Nanobody design against a cyclic nucleotide-binding domain

The target is a cyclic nucleotide-binding domain-containing protein from Thermotogota, possibly one domain of a larger chain.

Target sequence: MAPAGSDHKRCEDGEILFFQGEPDNRLYRLEGGTILLYIMFQKPKIISIVKESRFFGFAPICTGYHLYNAEVVGAARVEIFEYDPQEHAFQDTYYAGIFHDLKQFCREKLWGKPETEETEMWRLVSDLKAFKESFLVRFFPFQTVISTLKTWVSEGKLQQDQSKGSYRLVEER

Starting nanobody: EVQLVESGGGVVQPGGSLRLSCVASRIISSSSSMAWYRQTPGNQRDWLATIRKRDIRYYADSVKGRFTVSRDNAKNTVYLQMNSLRPEDTALYYCRDRSGNYWGQGTLVTVSS

Predicted starting complex, target first:
């Protein structure tokens, strides 16, 4: 499962590497930083967060187009592999890659009880470590964000940074 | 380091046509994957059309059959021919060099009677 050719790219906060529905013949590997995978319905829904070095963006190999958006959070370095769809053999391992990308979404639909907004929000902020309130309100209702963040700060789980609306996870070390 | 400049936007009646152009400031690399997107206020940009090497073309379902992407490599220009325009096509239209991840500033298309 190694596409031919590669290129290395530094990416800035908020840069969208690929859009939902967009055709592509490239596969991506995170070398450092954070990528948010999400889909747009009426509201954006988080699919997964890529924080470790791994491949992502597998869907076009199977479907010809991306099933979700990929957005850089903070900064990222990525390696980009271009393949020829006419020459690239279809393999079952690409389905595993798609499933890995959709892991969190599939947990909600396939593995068990739906998560509450608070639980989803905690997972997101735990992965990010540092974030802005304005980022969270893209994915969660405003009142839920405000009340939950206030509670987590009062419980000592978060601390507010010097910048207004910026927060950081409190680490016990 | 590549600058992209869109042009050709304007006001047109429903059913009308417009041709957008995207001119690059330098020769676009051999990757040559160029795409068009549009955006309405408060919404994320939507992908519309892509043209790849060997002029392989792709279209979003919403514009398939009405829009045609093309390019003239000698002029470093990519075009979007838009036919049978509808009011919902009103948006700011952007071109993008997907290989270098460069964006243009956009050109406004308004479809109204």
């Amino acid at each position: 499962m190694a596409p031919a050719g590669s290129d290395h790219k530094r990416c800035e906060d908020g840069e969208i590497l690929f859009f939902q529905g967009e055709p592509d013949n490239r596969l991506y590997r995170l070398e450092g930083g954070t990528i948010l995978l999400y889909i747009m319905f009426q509201k954006p829904k988080i699919i997964s967060i890529v924080k470790e070095s791994r491949f992502f963006g597998f869907a076009p190999i199977c479907t010809g187009y991306h099933l979700y958006n990929a957005e850089v959070v903070g900064a990222a370095r990525v390696e980009i592999f271009e393949y020829d769809p006419q020459e690239h053999a279809f393999q079952d391992t690409y389905y595993a890659g798609i499933f890995h990308d959709l892991k969190q979404f599939c947990r909600e639909k396939l593995w068990g009880k739906p998560e509450t907004e608070e639980t989803e929000m905690w997972r997101l902020v735990s992965d990010l470590k540092a974030f802005k309130e304005s980022f969270l309100v893209r994915f969660f209702p405003f009142q839920t964000v405000i009340s939950t963040l206030k509670t987590w700060v009062s419980e000592g789980k978060l601390q507010q940074d010097q910048s207004k609306g910026s927060y950081r996870l409190v680490e016990e070390r | 380091e590549v600058q992209l400049v869109e042009s050709g936007g304007g006001v047109v009646q429903p059913g009308g046509s417009l041709r957008l152009s995207c001119v690059a400031s330098r020769i676009i690399s051999s990757s040559s994957s160029m795409a068009w997107y549009r955006q309405t206020p408060g919404n994320q940009r939507d992908w519309l059309a892509t043209i790849r090497k060997r002029d392989i073309r792709y279209y979003a379902d919403s514009v398939k059959g009405r829009f045609t992407v093309s390019r003239d490599n000698a002029k470093n220009t990519v075009y979007l021919q838009m036919n049978s325009l509808r009011p919902e096509d009103t948006a700011l239209y952007y071109c993008r060099d997907r290989s270098g991840n460069y964006w243009g500033q956009g050109t406004l298309v308004t479809v109204s009677s």

The site combines target loops (E15–F19, G21–N25 and D84–Q86) with strand residues including K9, R26 and Y28. Numbering runs sequentially along each chain and follows no antibody scheme. All structures and binding verdicts here are computed, not measured.

Every swap is in the binder, whose hypervariable loops are called CDRs. Each variant is built on and compared with the reference, the best design so far.

1. Q: Would R98I with S99D hurt how this binder sticks to the target? A: Yes, it's predicted to hurt. These CDR3 swaps trade a positive charge for a hydrophobic branch and add an acid next door. Neither the start nor the variant settles into a reliable pose, so contacts cannot explain the drop.

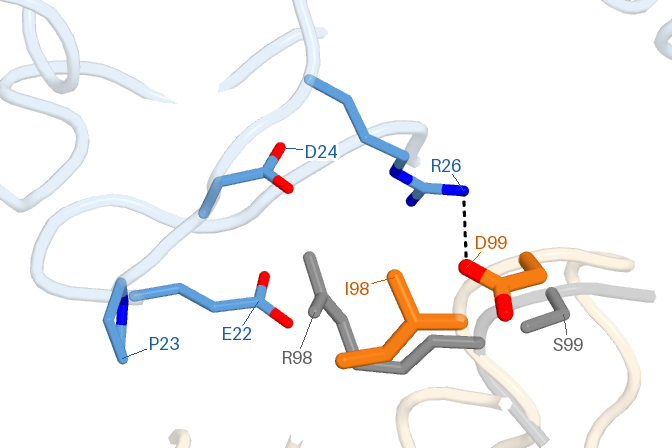
R98I and S99D with target E22, P23, D24 and R26; close-ups show old side chains in gray, new ones in orange and target residues in blue. Here and below, any dashes link polar atoms that lie close in one sampled model; only those that persist from model to model count as bonds in the text.

2. Q: Do R52V and Y58H favour binding or disfavour it? A: Neither, the prediction suggests. In CDR2, a long cation becomes a small hydrophobic residue and a phenol becomes an imidazole. The binder's placement stays uncertain, and the start remains the reference.

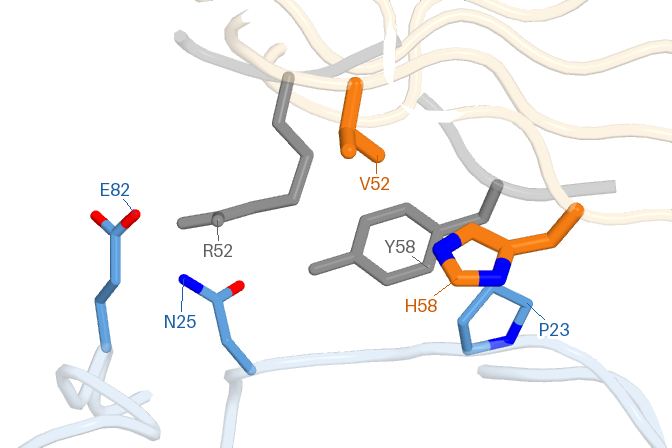
R52V and Y58H with target P23, N25 and E82.

3. Q: Does K53S strengthen how the binder holds onto the target? A: No, predicted binding stays roughly where it was. This CDR2 lysine has no dependable position on the target, and the short, neutral serine finds no lasting partner. The swap is not kept.

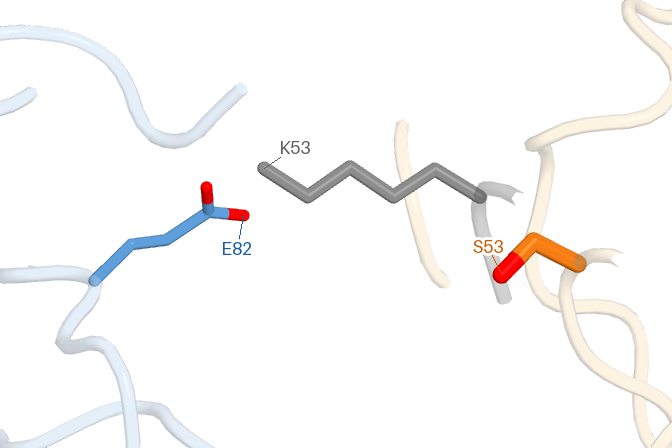
K53S with target E82.

4. Q: Would the R96F variant bind the target better or worse than the reference? A: Worse, as modelled. An aromatic ring replaces a flexible, charged side chain at the start of CDR3. With both poses uncertain, no particular contact can be blamed.

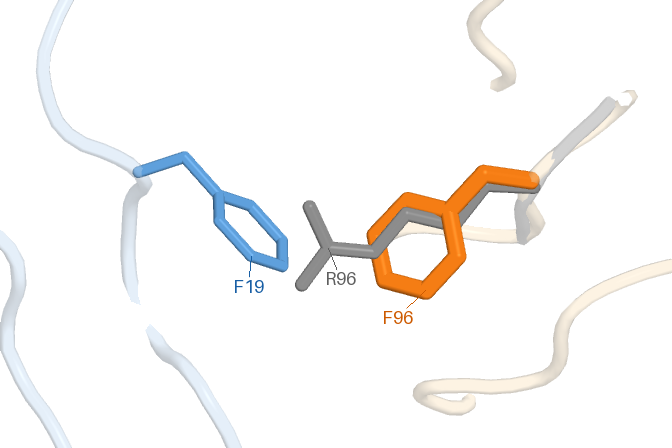
R96F with target F19, the old binder laid onto the new pose.

5. Q: Does the R52G and R96V variant show enhanced affinity over the reference? A: No, predicted affinity is diminished. CDR2 and CDR3 each lose an arginine, and the docking remains unresolved. Position 96 is shared with the previous loss, but the effects of these swaps cannot be separated.

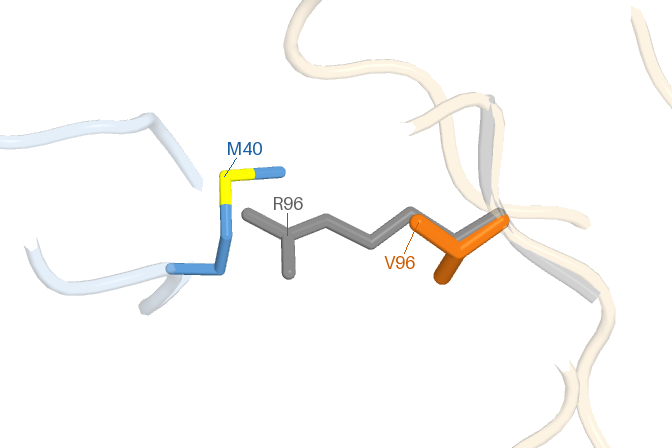
R96V with target M40, the old binder laid onto the new pose.

6. Q: Would R98K hurt how this binder sticks to the target? A: No, likely no real effect on predicted binding. Lysine keeps the positive charge in CDR3 with fewer hydrogen-bond donors. That may be why it is tolerated, though there is still no trustworthy pose to check. R98 stays.

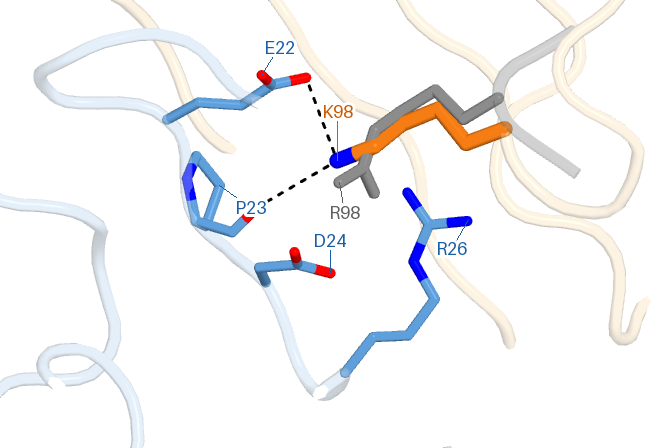
R98K with target E22, P23, D24 and R26.

7. Q: Do R96M and G100Y favour binding or disfavour it? A: They are predicted to disfavour it. CDR3 loses a charge, and a flexible glycine gives way to a bulky ring. No firm pose shows why this matters, but every variant lacking binder R96 has so far lost ground.

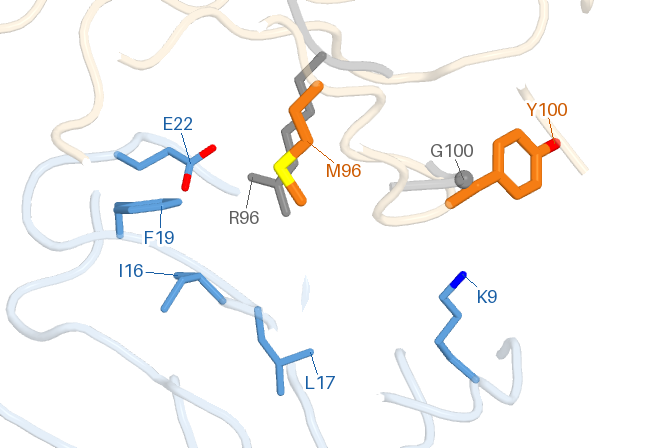
R96M and G100Y with target K9, I16, L17, F19 and E22.

8. Q: Do S99N and N101D strengthen how the binder holds onto the target? A: Yes, predicted binding strengthens greatly. A defined pose emerges, with binder D101 in CDR3 forming salt bridges to target K9 and R26. N99 makes no consistent contact. An acid meeting a basic patch is the likelier explanation, although neither swap is tested alone. Both enter the new reference.

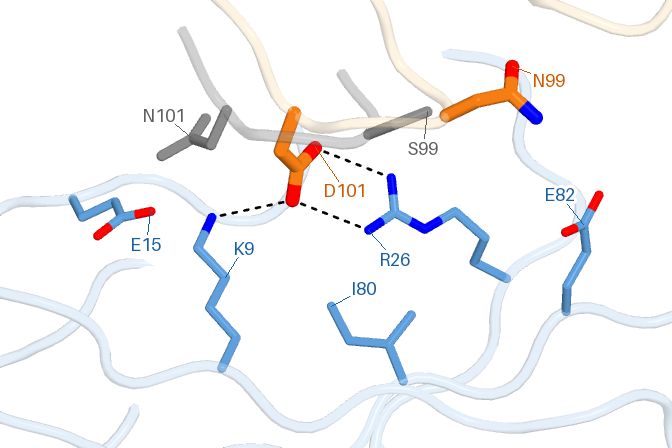
N101D and S99N with target K9, E15, R26, I80 and E82.

9. Q: Would the R52Q and R96Y variant bind better or worse than the reference? A: Far worse, by prediction. In the reference, binder R52 only grazes target P23, D24, N25 and P85, while binder R96 sits near the like-charged target K9. Removing that repulsion might seem helpful, yet the variant has no reliable pose. Those contacts do not account for so large a loss.

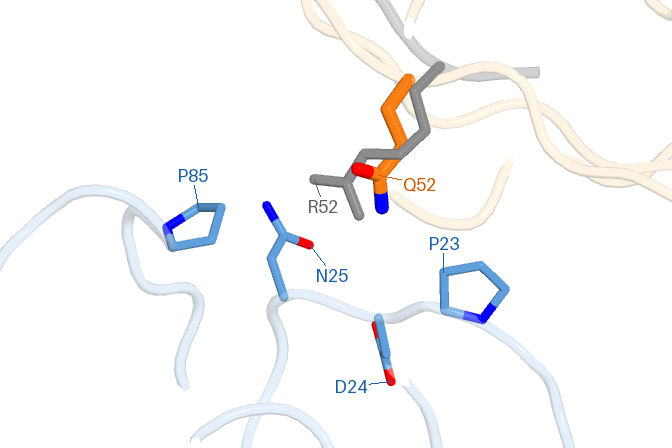
R52Q with target P23, D24, N25 and P85.

10. Q: Does the T50D and R52F variant show enhanced affinity over the reference? A: No, computed affinity is sharply diminished. Binder T50 in CDR2 rests against target P23, which R52 also brushes, and after the swaps the pose becomes uncertain. An acid may be a poor neighbour for the nonpolar proline, especially with target E22 and D24 flanking it, but this pair alone cannot assign blame.

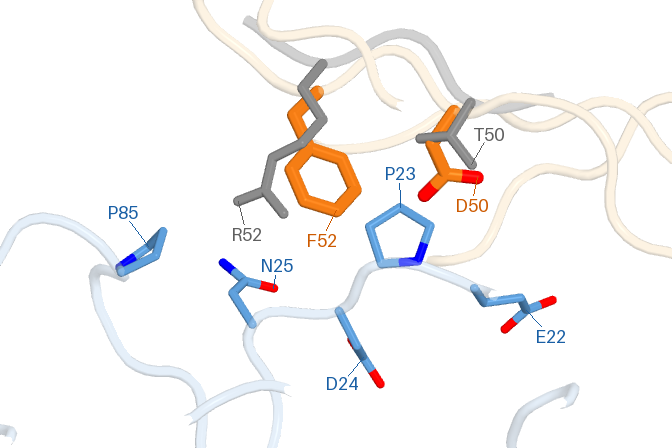
R52F and T50D with target E22, P23, D24, N25 and P85.

11. Q: Would I56K with Y58F hurt how this binder sticks to the target? A: No, it should help, according to the model. CDR2 position 56 has no stable contact before or after. At 58, either ring lies against target P23. Dropping the hydroxyl may suit that nonpolar contact, and lysine may suit an exposed spot, but the contacts show no clear cause. Both swaps join the reference.

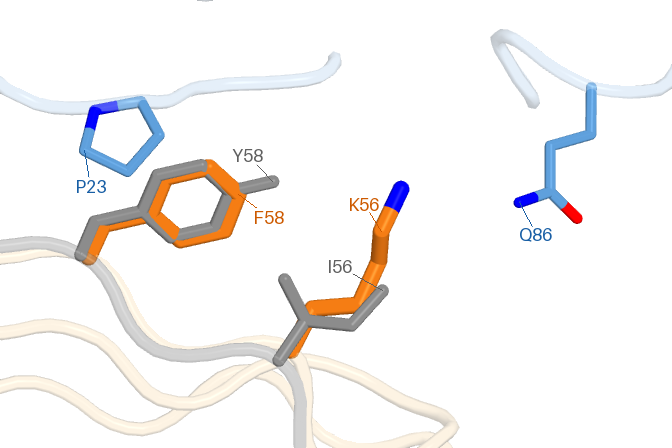
Y58F and I56K with target P23 and Q86.

12. Q: Do R54Y and D101Y favour binding or disfavour it? A: They strongly disfavour it in the prediction. Binder Y101 lies against target D7 and K9 and hydrogen-bonds to D7, but the salt bridges to K9 and R26 are gone. In CDR2, Y54 loses the arginine's faint touch on target Q86. Binder R98 also gives up its salt bridge to target E22, gaining contacts with N25 and R26. The new contacts seem a poor substitute for the charge pairs, and the swaps are dropped.

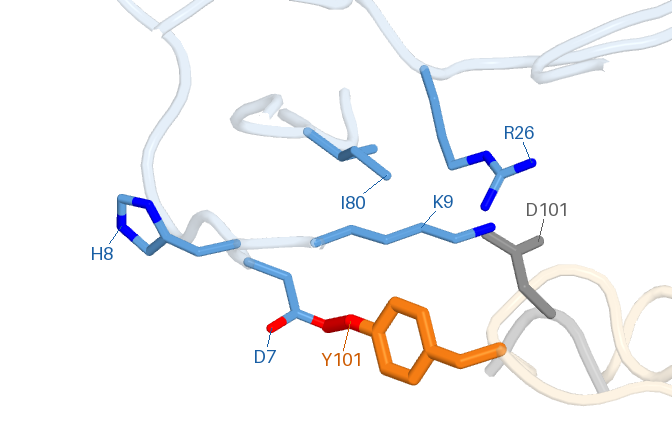
D101Y with target D7, H8, K9, R26 and I80.

13. Q: Do R98W and D101G strengthen how the binder holds onto the target? A: No, predicted binding gets much weaker. In the reference, binder R98 forms salt bridges with target E22 and D24, a hydrogen bond with Y28 and a backbone hydrogen bond with R26. Binder D101 pairs with target K9 and R26. Tryptophan and glycine carry no charge, which plausibly explains why the pose is no longer dependable.

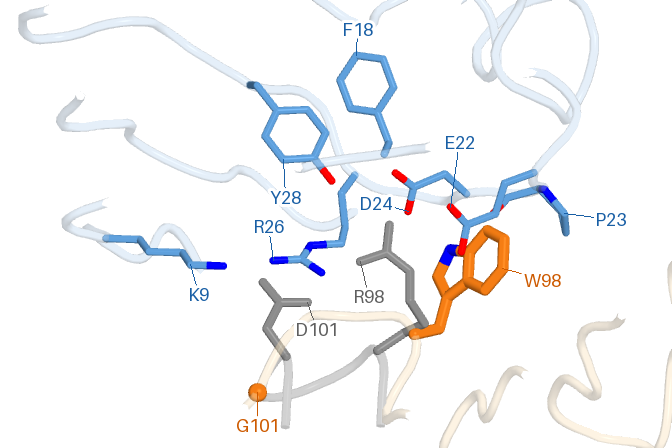
R98W and D101G with target K9, F18, E22, P23, D24, R26 and Y28, the variant laid onto the earlier design's pose.

14. Q: Would the T50F and F58I variant bind better or worse than the reference? A: Much worse, as modelled. Binder T50 and F58 both sit against target P23, and the variant cannot be placed with confidence. The new residues are hydrophobic, so shape may be the problem: a ring could crowd position 50, while isoleucine lacks a flat face for the proline.

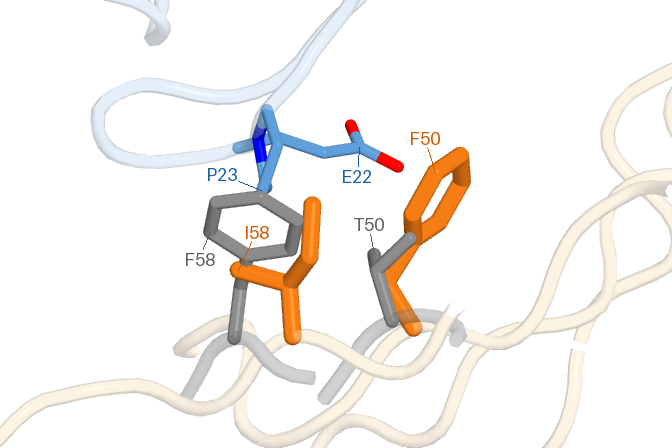
T50F and F58I with target E22 and P23.

15. Q: Does the R52F variant show enhanced affinity over the reference? A: Yes, predicted affinity is enhanced. Binder R52 by now lies against target P23 and D24 and hydrogen-bonds to the D24 backbone. Phenylalanine gives up that bond but covers P23, D24, N25 and P85, and this broader packing probably explains the gain. Binder R96 also leaves target K9 and bonds to the I16 backbone, while binder D101 presses against K9, despite nearing the acidic E15. This becomes the reference. It also casts suspicion on T50D in variant 10, although the background differs.

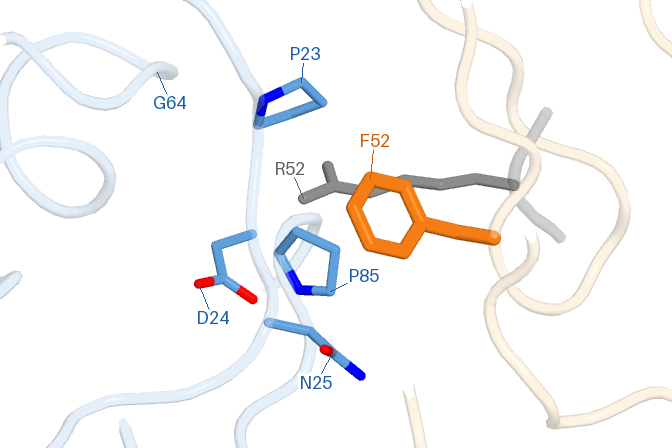
R52F with target P23, D24, N25, G64 and P85.

16. Q: Would F52R with F58Y hurt how this binder sticks to the target? A: Yes, it's predicted to hurt. Restored R52 regains its bond to the target D24 backbone but no longer covers N25 and P85. Y58 still meets P23. Binder R96 returns to target K9 and loses a bond to the L17 backbone. Undoing R52F could explain the loss by itself, so the hydroxyl's role stays open.

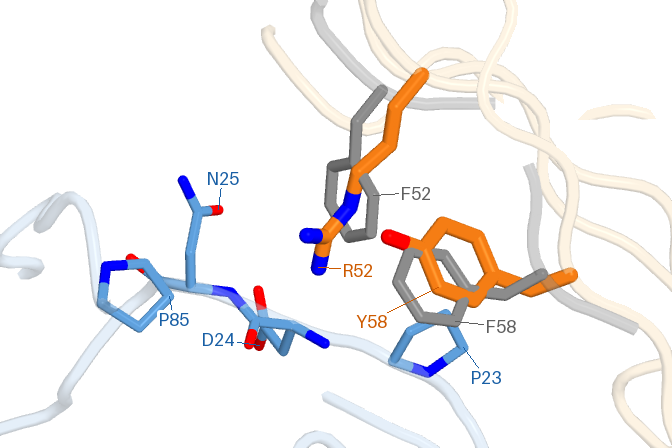
F52R and F58Y with target P23, D24, N25 and P85.

17. Q: Do F52E and R54E favour binding or disfavour it? A: They are predicted to disfavour it heavily. In the reference, binder F52 covers the target's proline-containing patch, and R54 forms a salt bridge with target D84 and a hydrogen bond with Q86. Neither glutamate keeps a regular contact, and binder D101 loses its bridge to target R26. Repulsion from target D24 and D84 probably compounds the lost packing.

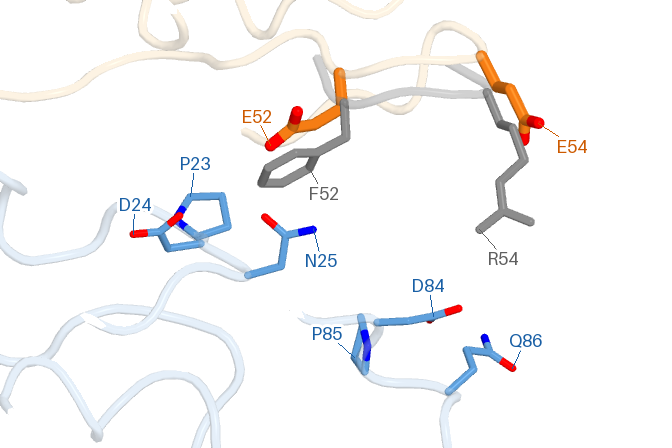
F52E and R54E with target P23, D24, N25, D84, P85 and Q86.

The best design overall is variant 15, carrying R52F, I56K, Y58F, S99N and N101D. It is predicted to bind far better than the start, with moderate confidence in its interface.

Final sequence: EVQLVESGGGVVQPGGSLRLSCVASRIISSSSSMAWYRQTPGNQRDWLATIFKRDKRFYADSVKGRFTVSRDNAKNTVYLQMNSLRPEDTALYYCRDRNGDYWGQGTLVTVSS

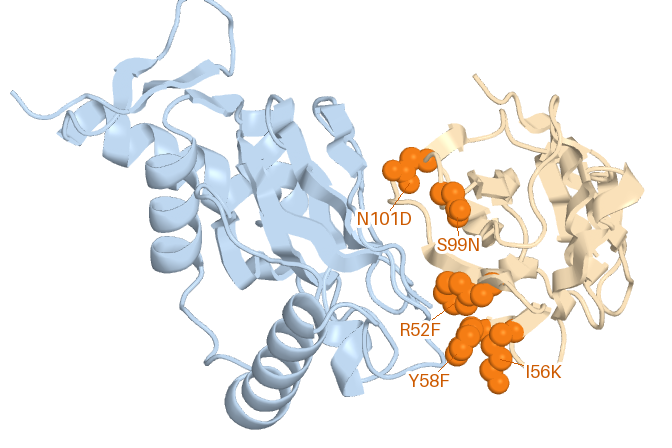
The whole final complex, with the target pale blue, the binder pale orange and side chains that differ from the start as orange spheres.

For this target, the predictions favour matched charges in CDR3: an acid at binder 101 facing target K9 and R26, and a cation at 98 reaching E22 and D24. They also favour keeping binder R96, which bonds to the backbone of target I16 and L17. Every variant replacing it fares worse.

In CDR2, they favour a snug surround for target P23, with a small threonine at 50 and aromatic rings at 52 and 58. Binder K53 and R54 pair with target D84, and K56 rests against Q86. The framework contributes too, though it is never varied: binder Y37, Q44, R45 and W103 gather around target F19, and W47 lies along G21–P23.

The predictions argue against acids at 50, 52 or 54, bulk at 50, and removing the charges at 98 or 101. These warnings come from paired swaps, so they are less certain position by position than the isolated benefit of F52.